# Side-chain swaps in an antibody against a mycobacterial DUF732 protein

How does an antibody grip a helical surface where small alanines and oily side chains lie beside acids, lysines and amides? It must cover the nonpolar parts without stranding polar groups away from water. That is the problem posed by this site on a DUF732 domain-containing protein from the Mycobacterium ulcerans group.

Target sequence: MPTHDAFLVALGKAGITYPDAARAIAAAKWICQQVNNGTQTVDVVKQVQSSNSGLQEDGAAKFTAIAANAYCPAILSGHGANPPG

Starting antibody Fv: VH: EVQLQESGPSLVKPSQTLSLTCSVTGDSITSNDWSWIRKFPGNKLEYMGYITDDGFTVYHPSLKSRISITRDTSKNQYYLQLNSVTTEDTATYYCARSSLSYWGQGTSVTVSS VL: DIVLTQSPATLSVTPGDSVSLSCRASQSVGIFLHWYQQKSHESPRLLIKYIFVLNSGIPSRFSGSGSGTDFTLSINSVETEDFGMYFCQQSEEEPYTFGGGTKLEIK

Structure prediction before any mutation:
Amino acid sequence: MPTHDAFLVALGKAGITYPDAARAIAAAKWICQQVNNGTQTVDVVKQVQSSNSGLQEDGAAKFTAIAANAYCPAILSGHGANPPG
Amino acid sequence: EVQLQESGPSLVKPSQTLSLTCSVTGDSITSNDWSWIRKFPGNKLEYMGYITDDGFTVYHPSLKSRISITRDTSKNQYYLQLNSVTTEDTATYYCARSSLSYWGQGTSVTVSS
Amino acid sequence: DIVLTQSPATLSVTPGDSVSLSCRASQSVGIFLHWYQQKSHESPRLLIKYIFVLNSGIPSRFSGSGSGTDFTLSINSVETEDFGMYFCQQSEEEPYTFGGGTKLEIK
Repeated sequence: MPTHDAFLVALGKAGITYPDAARAIAAAKWICQQVNNGTQTVDVVKQVQSSNSGLQEDGAAKFTAIAANAYCPAILSGHGANPPG
Repeated sequence: EVQLQESGPSLVKPSQTLSLTCSVTGDSITSNDWSWIRKFPGNKLEYMGYITDDGFTVYHPSLKSRISITRDTSKNQYYLQLNSVTTEDTATYYCARSSLSYWGQGTSVTVSS
Repeated sequence: DIVLTQSPATLSVTPGDSVSLSCRASQSVGIFLHWYQQKSHESPRLLIKYIFVLNSGIPSRFSGSGSGTDFTLSINSVETEDFGMYFCQQSEEEPYTFGGGTKLEIK
């Protein structure tokens, strides 16, 4: 299954709405770049929330984790560029 | 700032009904989901159930026959009612916003004759 | 019900040590695994949500990792304020469940 389809299905199952698939995928890739570059997760979540006025903090955190699981799963296991967290 | 505070009796006799109140300030109870959690002696936590922003309830299956979670939106409060208590219901009871980032201080309830 | 098994039950350490606490789920919980700290006479405090996302106001010495059924909470250089109970919790499937806890205590 293509990664993009699995990602969008996971968002739907989690009750996260998005304006369109391309924007959701771009945000997910941006999240992976930020975490791999050493940005703290609390700051990444804050940025996701500020860029999506319809998401509360919990929704932004959930989106961030779904994105990482789909596009940069090494971060979840601690094998990314920086320690998890 | 969201704050939650539990209130109710600290001692209840077996077979009676335990009734607790959670008073919420800093948020409207109609804009989030609200939970009851309890901690038994021995540090075991149980997620008892929650009430949604539109008033729908979800309960732990083992409690479903005895539990009721309700709310009063005009008072910004929600409630736990647990019927037919036994000594096994002795615990510290917490109210929490369902994302569990905000908790009350907890209230200790002993069920004893 | 999804059973979360935490190990060890007790972990004795000296301040400055780095530690890892384990949580294993009886079936996959996806990303829906969260970590709480509870000190004596206090309410639980959310540390980590969705495996690795640090809650606002939590020190960066706390981190989370894992996937599938195996999850880890790590504390880099334990401070005296970190001693207490640690619980994992899943929100993948109702009823939501907590692990049995790990007690972190001074050696």

Every structure and outcome here comes from computer prediction, with no laboratory measurement behind it. H: and L: mark the antibody's heavy and light chains, and unprefixed residues belong to the target. Numbering runs sequentially along each chain. Each variant is built on, and compared with, the best design so far, called the working design.

At the start, the light chain supplies most of the interface, through CDR-L1, CDR-L2 and nearby framework.

## L:L54S

What happens when this CDR-L2 leucine becomes serine? Predicted binding is stronger, and the variant becomes the working design. Both residues hydrogen-bond to T41 through the backbone, so no new contact explains the gain. A small side chain may simply sit more comfortably where leucine has no steady packing partner.

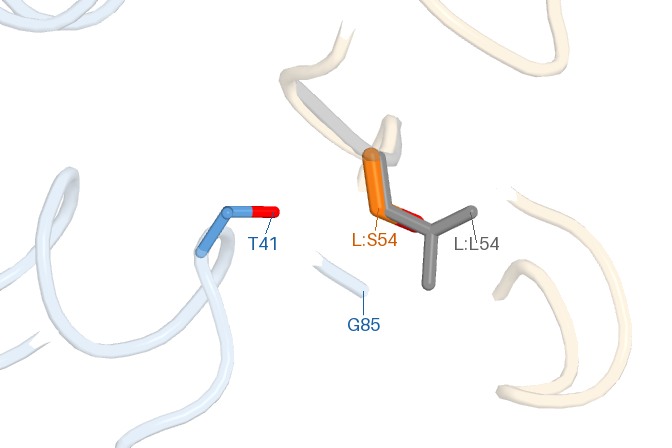
L:L54S near T41 and G85, with the old side chain gray, the new one orange and target residues blue. Dashes in these pictures mark polar contacts in a single prediction; the text follows the consensus of the predictions, so the two can differ.

## L:I31V/L:Y50R

How does valine in CDR-L1 fare alongside arginine in CDR-L2? The pair is strongly disfavored by the calculation and is dropped. In the working design, L:I31 rests on A65, I66 and N69, while L:Y50 hydrogen-bonds to D58 and lies against D58, A61, K62 and A65.

The variant docks differently. L:V31 moves over to T41, and L:R50 hydrogen-bonds to N69 and the backbone of C72, P73 and I75. These new bonds apparently cannot make up for the original fit, though neither swap can yet be blamed alone.

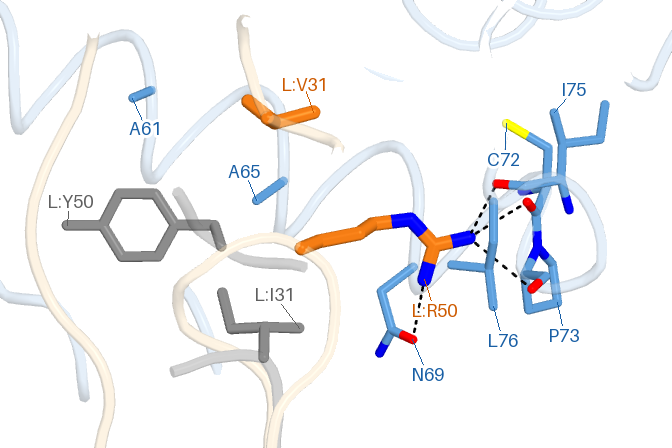
L:I31V/L:Y50R with A61, A65, N69, C72, P73, I75 and L76.

## L:F52Y

What does adding a hydroxyl to this CDR-L2 ring do? Predicted binding is far weaker, so phenylalanine stays. L:F52 nestles among T41, A65, A68, I75, L76 and P84. Tyrosine hydrogen-bonds to N69, but the pose shifts, packing on I75 and P84 disappears, and L:F32 leaves K62. The hydroxyl probably suits this largely nonpolar pocket poorly.

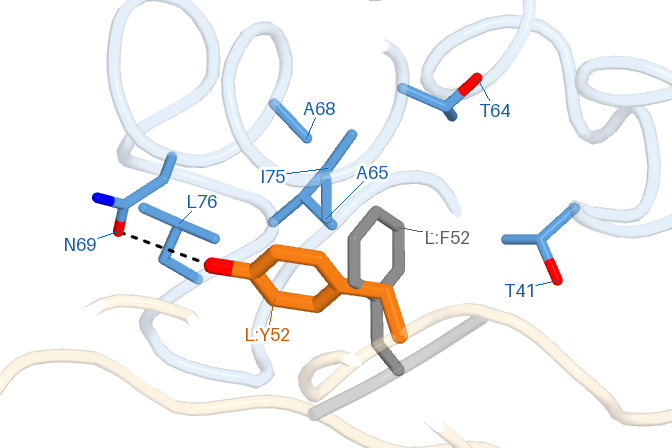
L:F52Y with T41, T64, A65, A68, N69, I75 and L76.

## L:I31Q/L:Y50K

What follows from putting glutamine and lysine at these loop positions? Together they are predicted to impair binding severely, and both are discarded. The model cannot place the antibody reliably, so the new contacts are unknown. Giving up both an isoleucine and an aromatic ring plausibly removes too much nonpolar cover from A65.

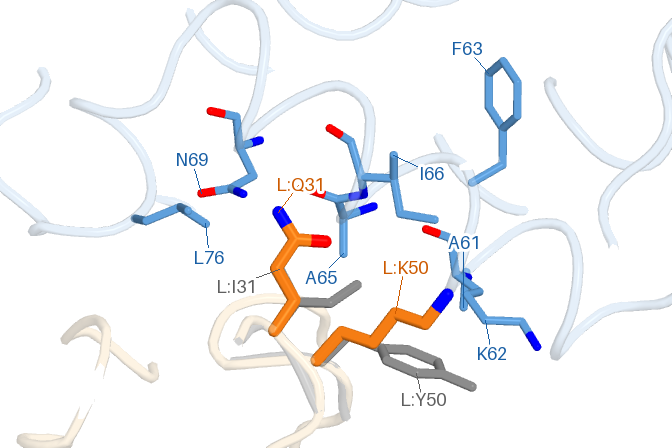
L:I31Q/L:Y50K laid onto the earlier design's pose, with A61, K62, A65, I66 and N69.

## L:G30D/L:I31V

How do neighboring aspartate and valine perform in CDR-L1? The calculation favors them, and both enter the working design. L:G30 has no steady contact, whereas L:D30 hydrogen-bonds to N69. L:V31 keeps A65 and N69 but lets go of I66.

The added hydrogen bond may help, although the swaps cannot be credited separately. Valine is evidently acceptable here, which casts suspicion on the arginine in L:I31V/L:Y50R.

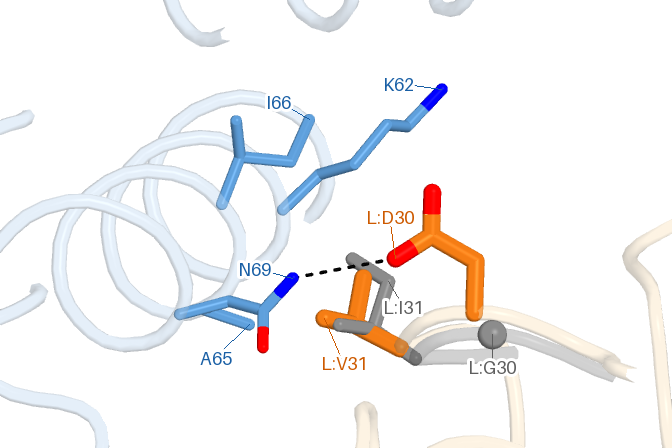
L:G30D/L:I31V with K62, A65, I66 and N69.

## H:S99R/L:Y50K

What if CDR-H3 and CDR-L2 each gain a positive charge? Predicted binding becomes much weaker, and the working design stands. H:S99 and L:Y50 both touch D58, so basic replacements might seem natural partners for that acid. Yet no dependable pose emerges, suggesting that opposite charge alone does not secure a fit.

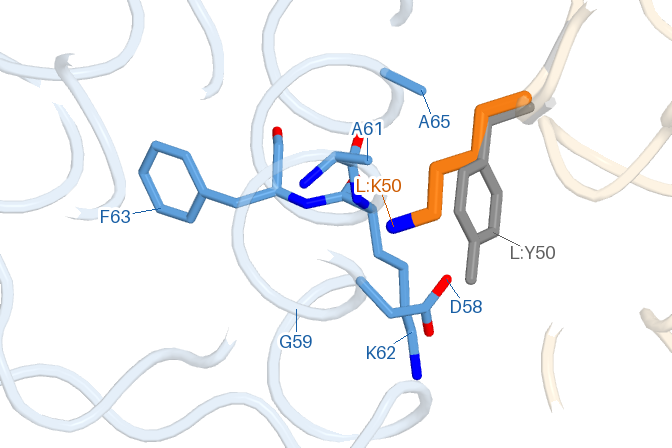
L:Y50K from this variant, laid onto the earlier design's pose, with D58, A61, K62 and A65.

## L:Y50K/L:V53I

How does the same lysine fare with a slightly larger hydrophobic residue in its own loop? This variant is heavily disfavored by the calculation and set aside. L:V53 only grazes T41, V45, A61 and T64, and the uncertain docking leaves it unclear whether isoleucine reaches further. L:Y50K, now seen with several different partners, is the likelier cause.

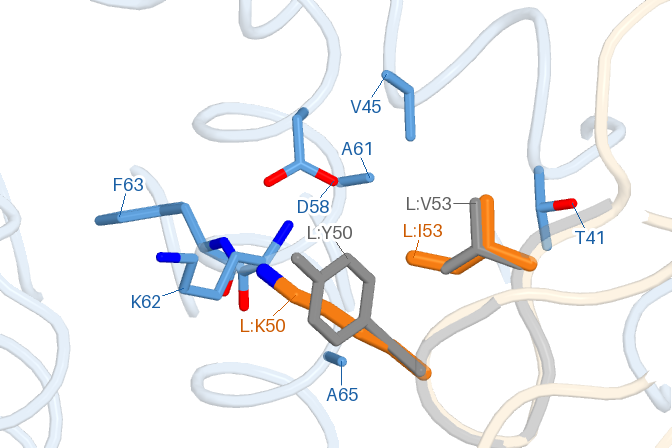
L:Y50K/L:V53I laid onto the earlier design's pose, with T41, V45, D58, A61, K62 and A65.

## H:V58G/L:S54R

What comes of glycine in CDR-H2 combined with arginine in CDR-L2? The combination is predicted to impair binding greatly, so neither is kept. Position H:58 has no steady target contact before or after. L:R54 retains the backbone bond to T41 and adds a hydrogen bond to Q40.

These contacts do not explain the loss. Arginine's bulk or charge could be costly, or glycine could loosen the heavy chain.

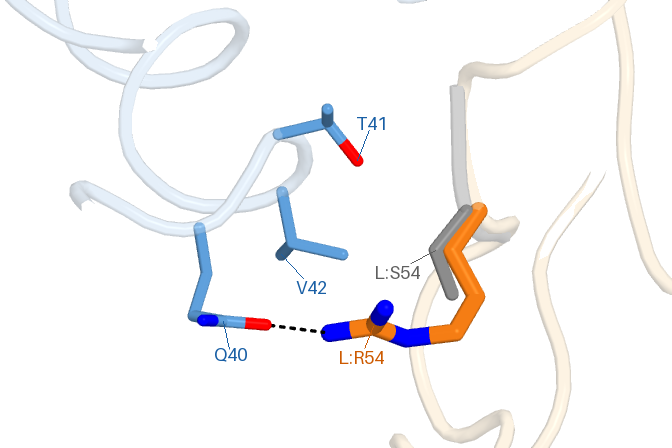
L:S54R from this variant, with Q40, T41 and V42.

## H:S99N/L:F32D

What is the effect of asparagine in CDR-H3 with aspartate in CDR-L1? Predicted binding is stronger, and the working design takes both swaps. Where L:F32 leans on K62, L:D32 forms a salt bridge with it. H:N99 only brushes D58, against which serine packs.

Elsewhere, L:V31 gains K62 and I66, L:F52 gains T64, and L:S65 loses S77. The benefit could come from charge pairing, this resettling or the asparagine.

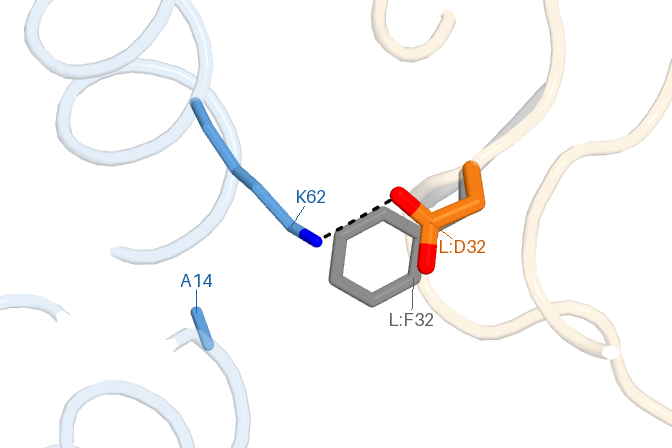
L:F32D from this variant, with A14 and K62.

## L:Y50R

What does this arginine do as the only swap? It is predicted to impair binding sharply, and tyrosine remains. No reliable pose is found, and this time the effect belongs to one position. Tyrosine offers a hydroxyl for D58 and a flat ring to cover A61, K62 and A65. Flexible arginine probably cannot do both jobs, particularly beside the positive K62.

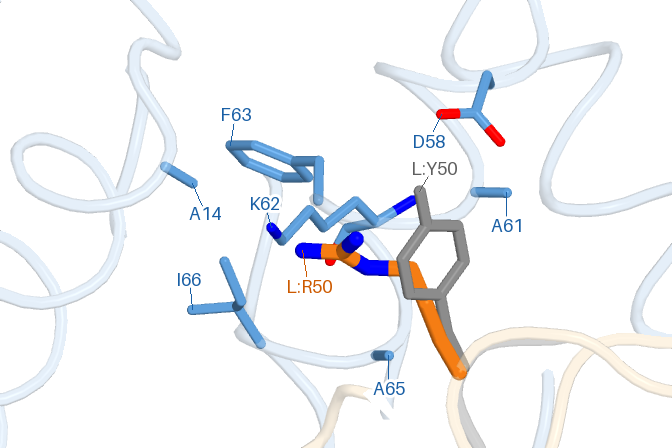
L:Y50R laid onto the earlier design's pose, with D58, A61, K62, A65 and I66.

## L:S54A/L:S56L

What happens when these CDR-L2 serines become nonpolar? Predicted binding is essentially unchanged, so the working design keeps its serines. L:A54 preserves the backbone bond to T41, and L:L56 skims V42 just as serine does. The hydroxyl at L:54 appears dispensable, consistent with small size mattering more there.

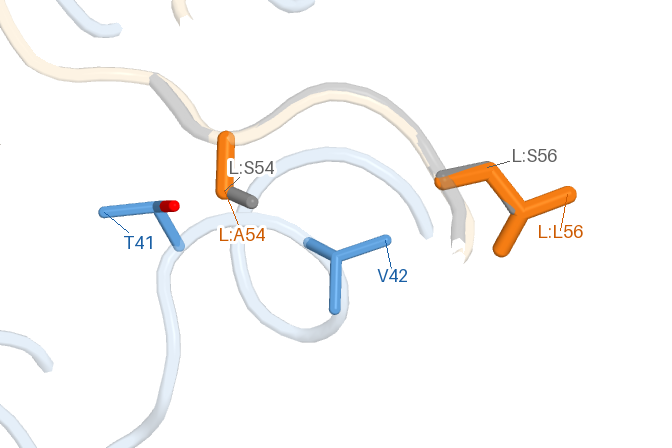
L:S54A/L:S56L with T41 and V42.

## L:D30T/L:F52K

How does the design respond to threonine in CDR-L1 and lysine in CDR-L2? The calculation strongly disfavors the pair, which goes no further. In the current working design, L:D30 forms a salt bridge with K13, and L:F52 sits among V35, T41, T64, A65, A68, I75 and L76.

The variant has no trustworthy pose. Burying a charge in that pocket would be expensive, but losing the acid may also contribute.

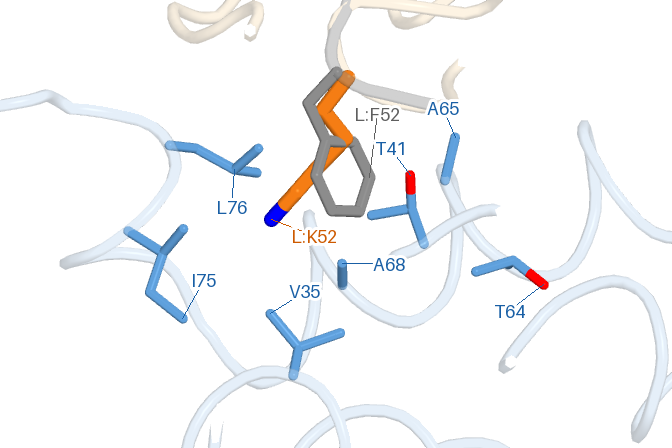
L:F52K from this variant, with V35, T41, T64, A65, A68, I75 and L76.

## L:D30S/L:Y50R

What results when serine at L:30 accompanies arginine at L:50? Predicted binding is far weaker, and neither swap is retained. The variant gives up the acid that pairs with K13 and the tyrosine that meets D58, and its placement is uncertain. Because L:Y50R alone causes a large loss, this says little about serine.

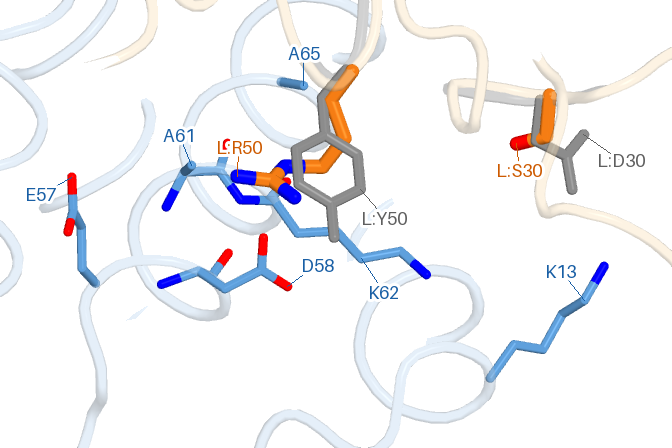
L:D30S/L:Y50R laid onto the earlier design's pose, with K13, E57, D58, A61, K62 and A65.

## L:D32G

What if this CDR-L1 side chain is removed altogether? Predicted binding stays about level, and aspartate remains in the working design. The salt bridge to K62 vanishes, and L:V53 loses its packing on A61.

The bridge therefore seems to contribute little, perhaps because water competes for both charges. The earlier gain from H:S99N/L:F32D may owe more to removing phenylalanine, or to the heavy-chain swap.

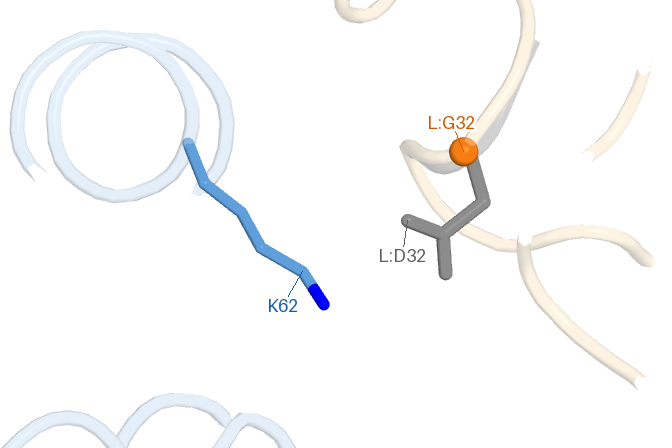
L:D32G with K62.

## L:F52Q

How does a neutral amide do in place of this ring? It is predicted to impair binding markedly, so L:F52 is kept. Glutamine makes only glancing contact with T41, T64, A65, A68, I75 and L76, all of which phenylalanine packs against, and it misses V35. Taken with the tyrosine result, this suggests a pocket that needs both bulk and a nonpolar surface.

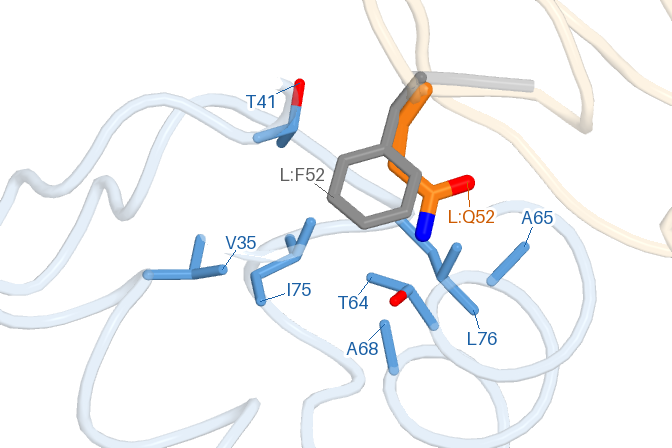
L:F52Q with V35, T41, T64, A65, A68, I75 and L76.

## L:Y50G/L:I51V

What happens when these adjacent CDR-L2 residues both shrink? Predicted binding is much weaker, leaving the working design as it is. The swaps remove the ring at D58 and shorten the side chain resting on L76, and the model finds no convincing pose. Neither is isolated, but glycine adds no charge, so loss of tyrosine itself is the simplest explanation across the L:50 variants.

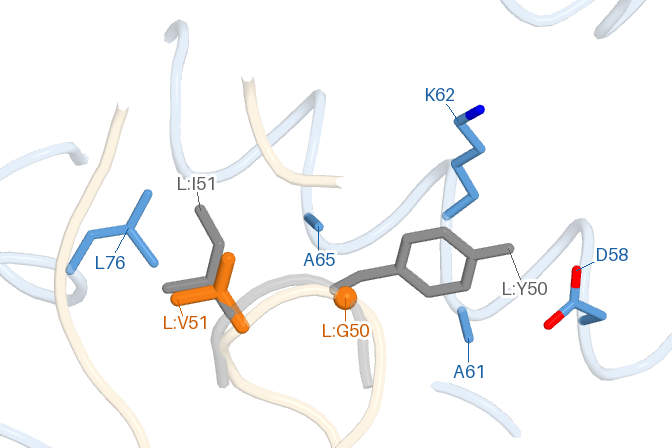
L:Y50G/L:I51V laid onto the earlier design's pose, with D58, A61, K62, A65 and L76.

## The resulting design

The best design carries H:S99N/L:G30D/L:I31V/L:F32D/L:L54S. Its predicted binding is far stronger than that of the starting antibody, and its interface is modelled with confidence.

Final antibody Fv: VH: EVQLQESGPSLVKPSQTLSLTCSVTGDSITSNDWSWIRKFPGNKLEYMGYITDDGFTVYHPSLKSRISITRDTSKNQYYLQLNSVTTEDTATYYCARSNLSYWGQGTSVTVSS VL: DIVLTQSPATLSVTPGDSVSLSCRASQSVDVDLHWYQQKSHESPRLLIKYIFVSNSGIPSRFSGSGSGTDFTLSINSVETEDFGMYFCQQSEEEPYTFGGGTKLEIK

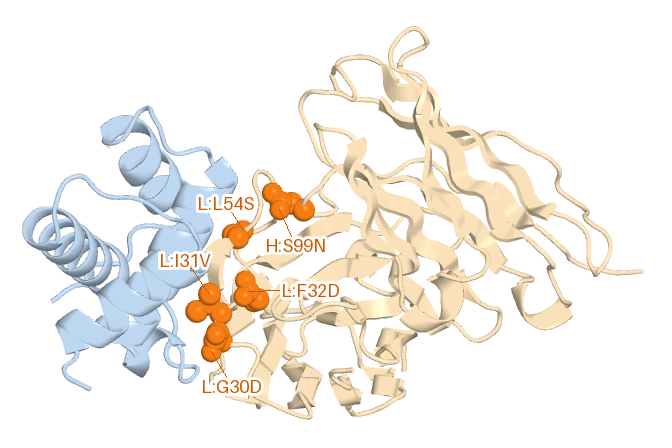
The whole final complex, with the target pale blue, the binder pale orange and side chains that differ from the start as orange spheres.

## What this target wants

The predictions favor two aromatic anchors in CDR-L2. Tyrosine at L:50 hydrogen-bonds to D58 while covering A61, K62 and A65. Phenylalanine at L:52 fills the pocket bounded by V35, T41, T64, A65, A68, I75 and L76.

Around them, the favored design has a compact hydrophobic residue at L:31, against A65 and I66, and an acid at L:30, near K13, though these swaps are favored only as a pair. Position L:32 accepts aspartate or glycine, while L:54 suits a small residue, serine or alanine. Backbone hydrogen bonds from L:54 to T41 and from L:G66 to L76 persist from start to finish, as does the packing of L:I51 on L76.

The calculations argue against trading the L:50 ring for a basic or tiny residue, adding polarity at L:52 and, less certainly, placing a large side chain at L:54. At this site, a new hydrogen bond is not predicted to repay the loss of close aromatic packing.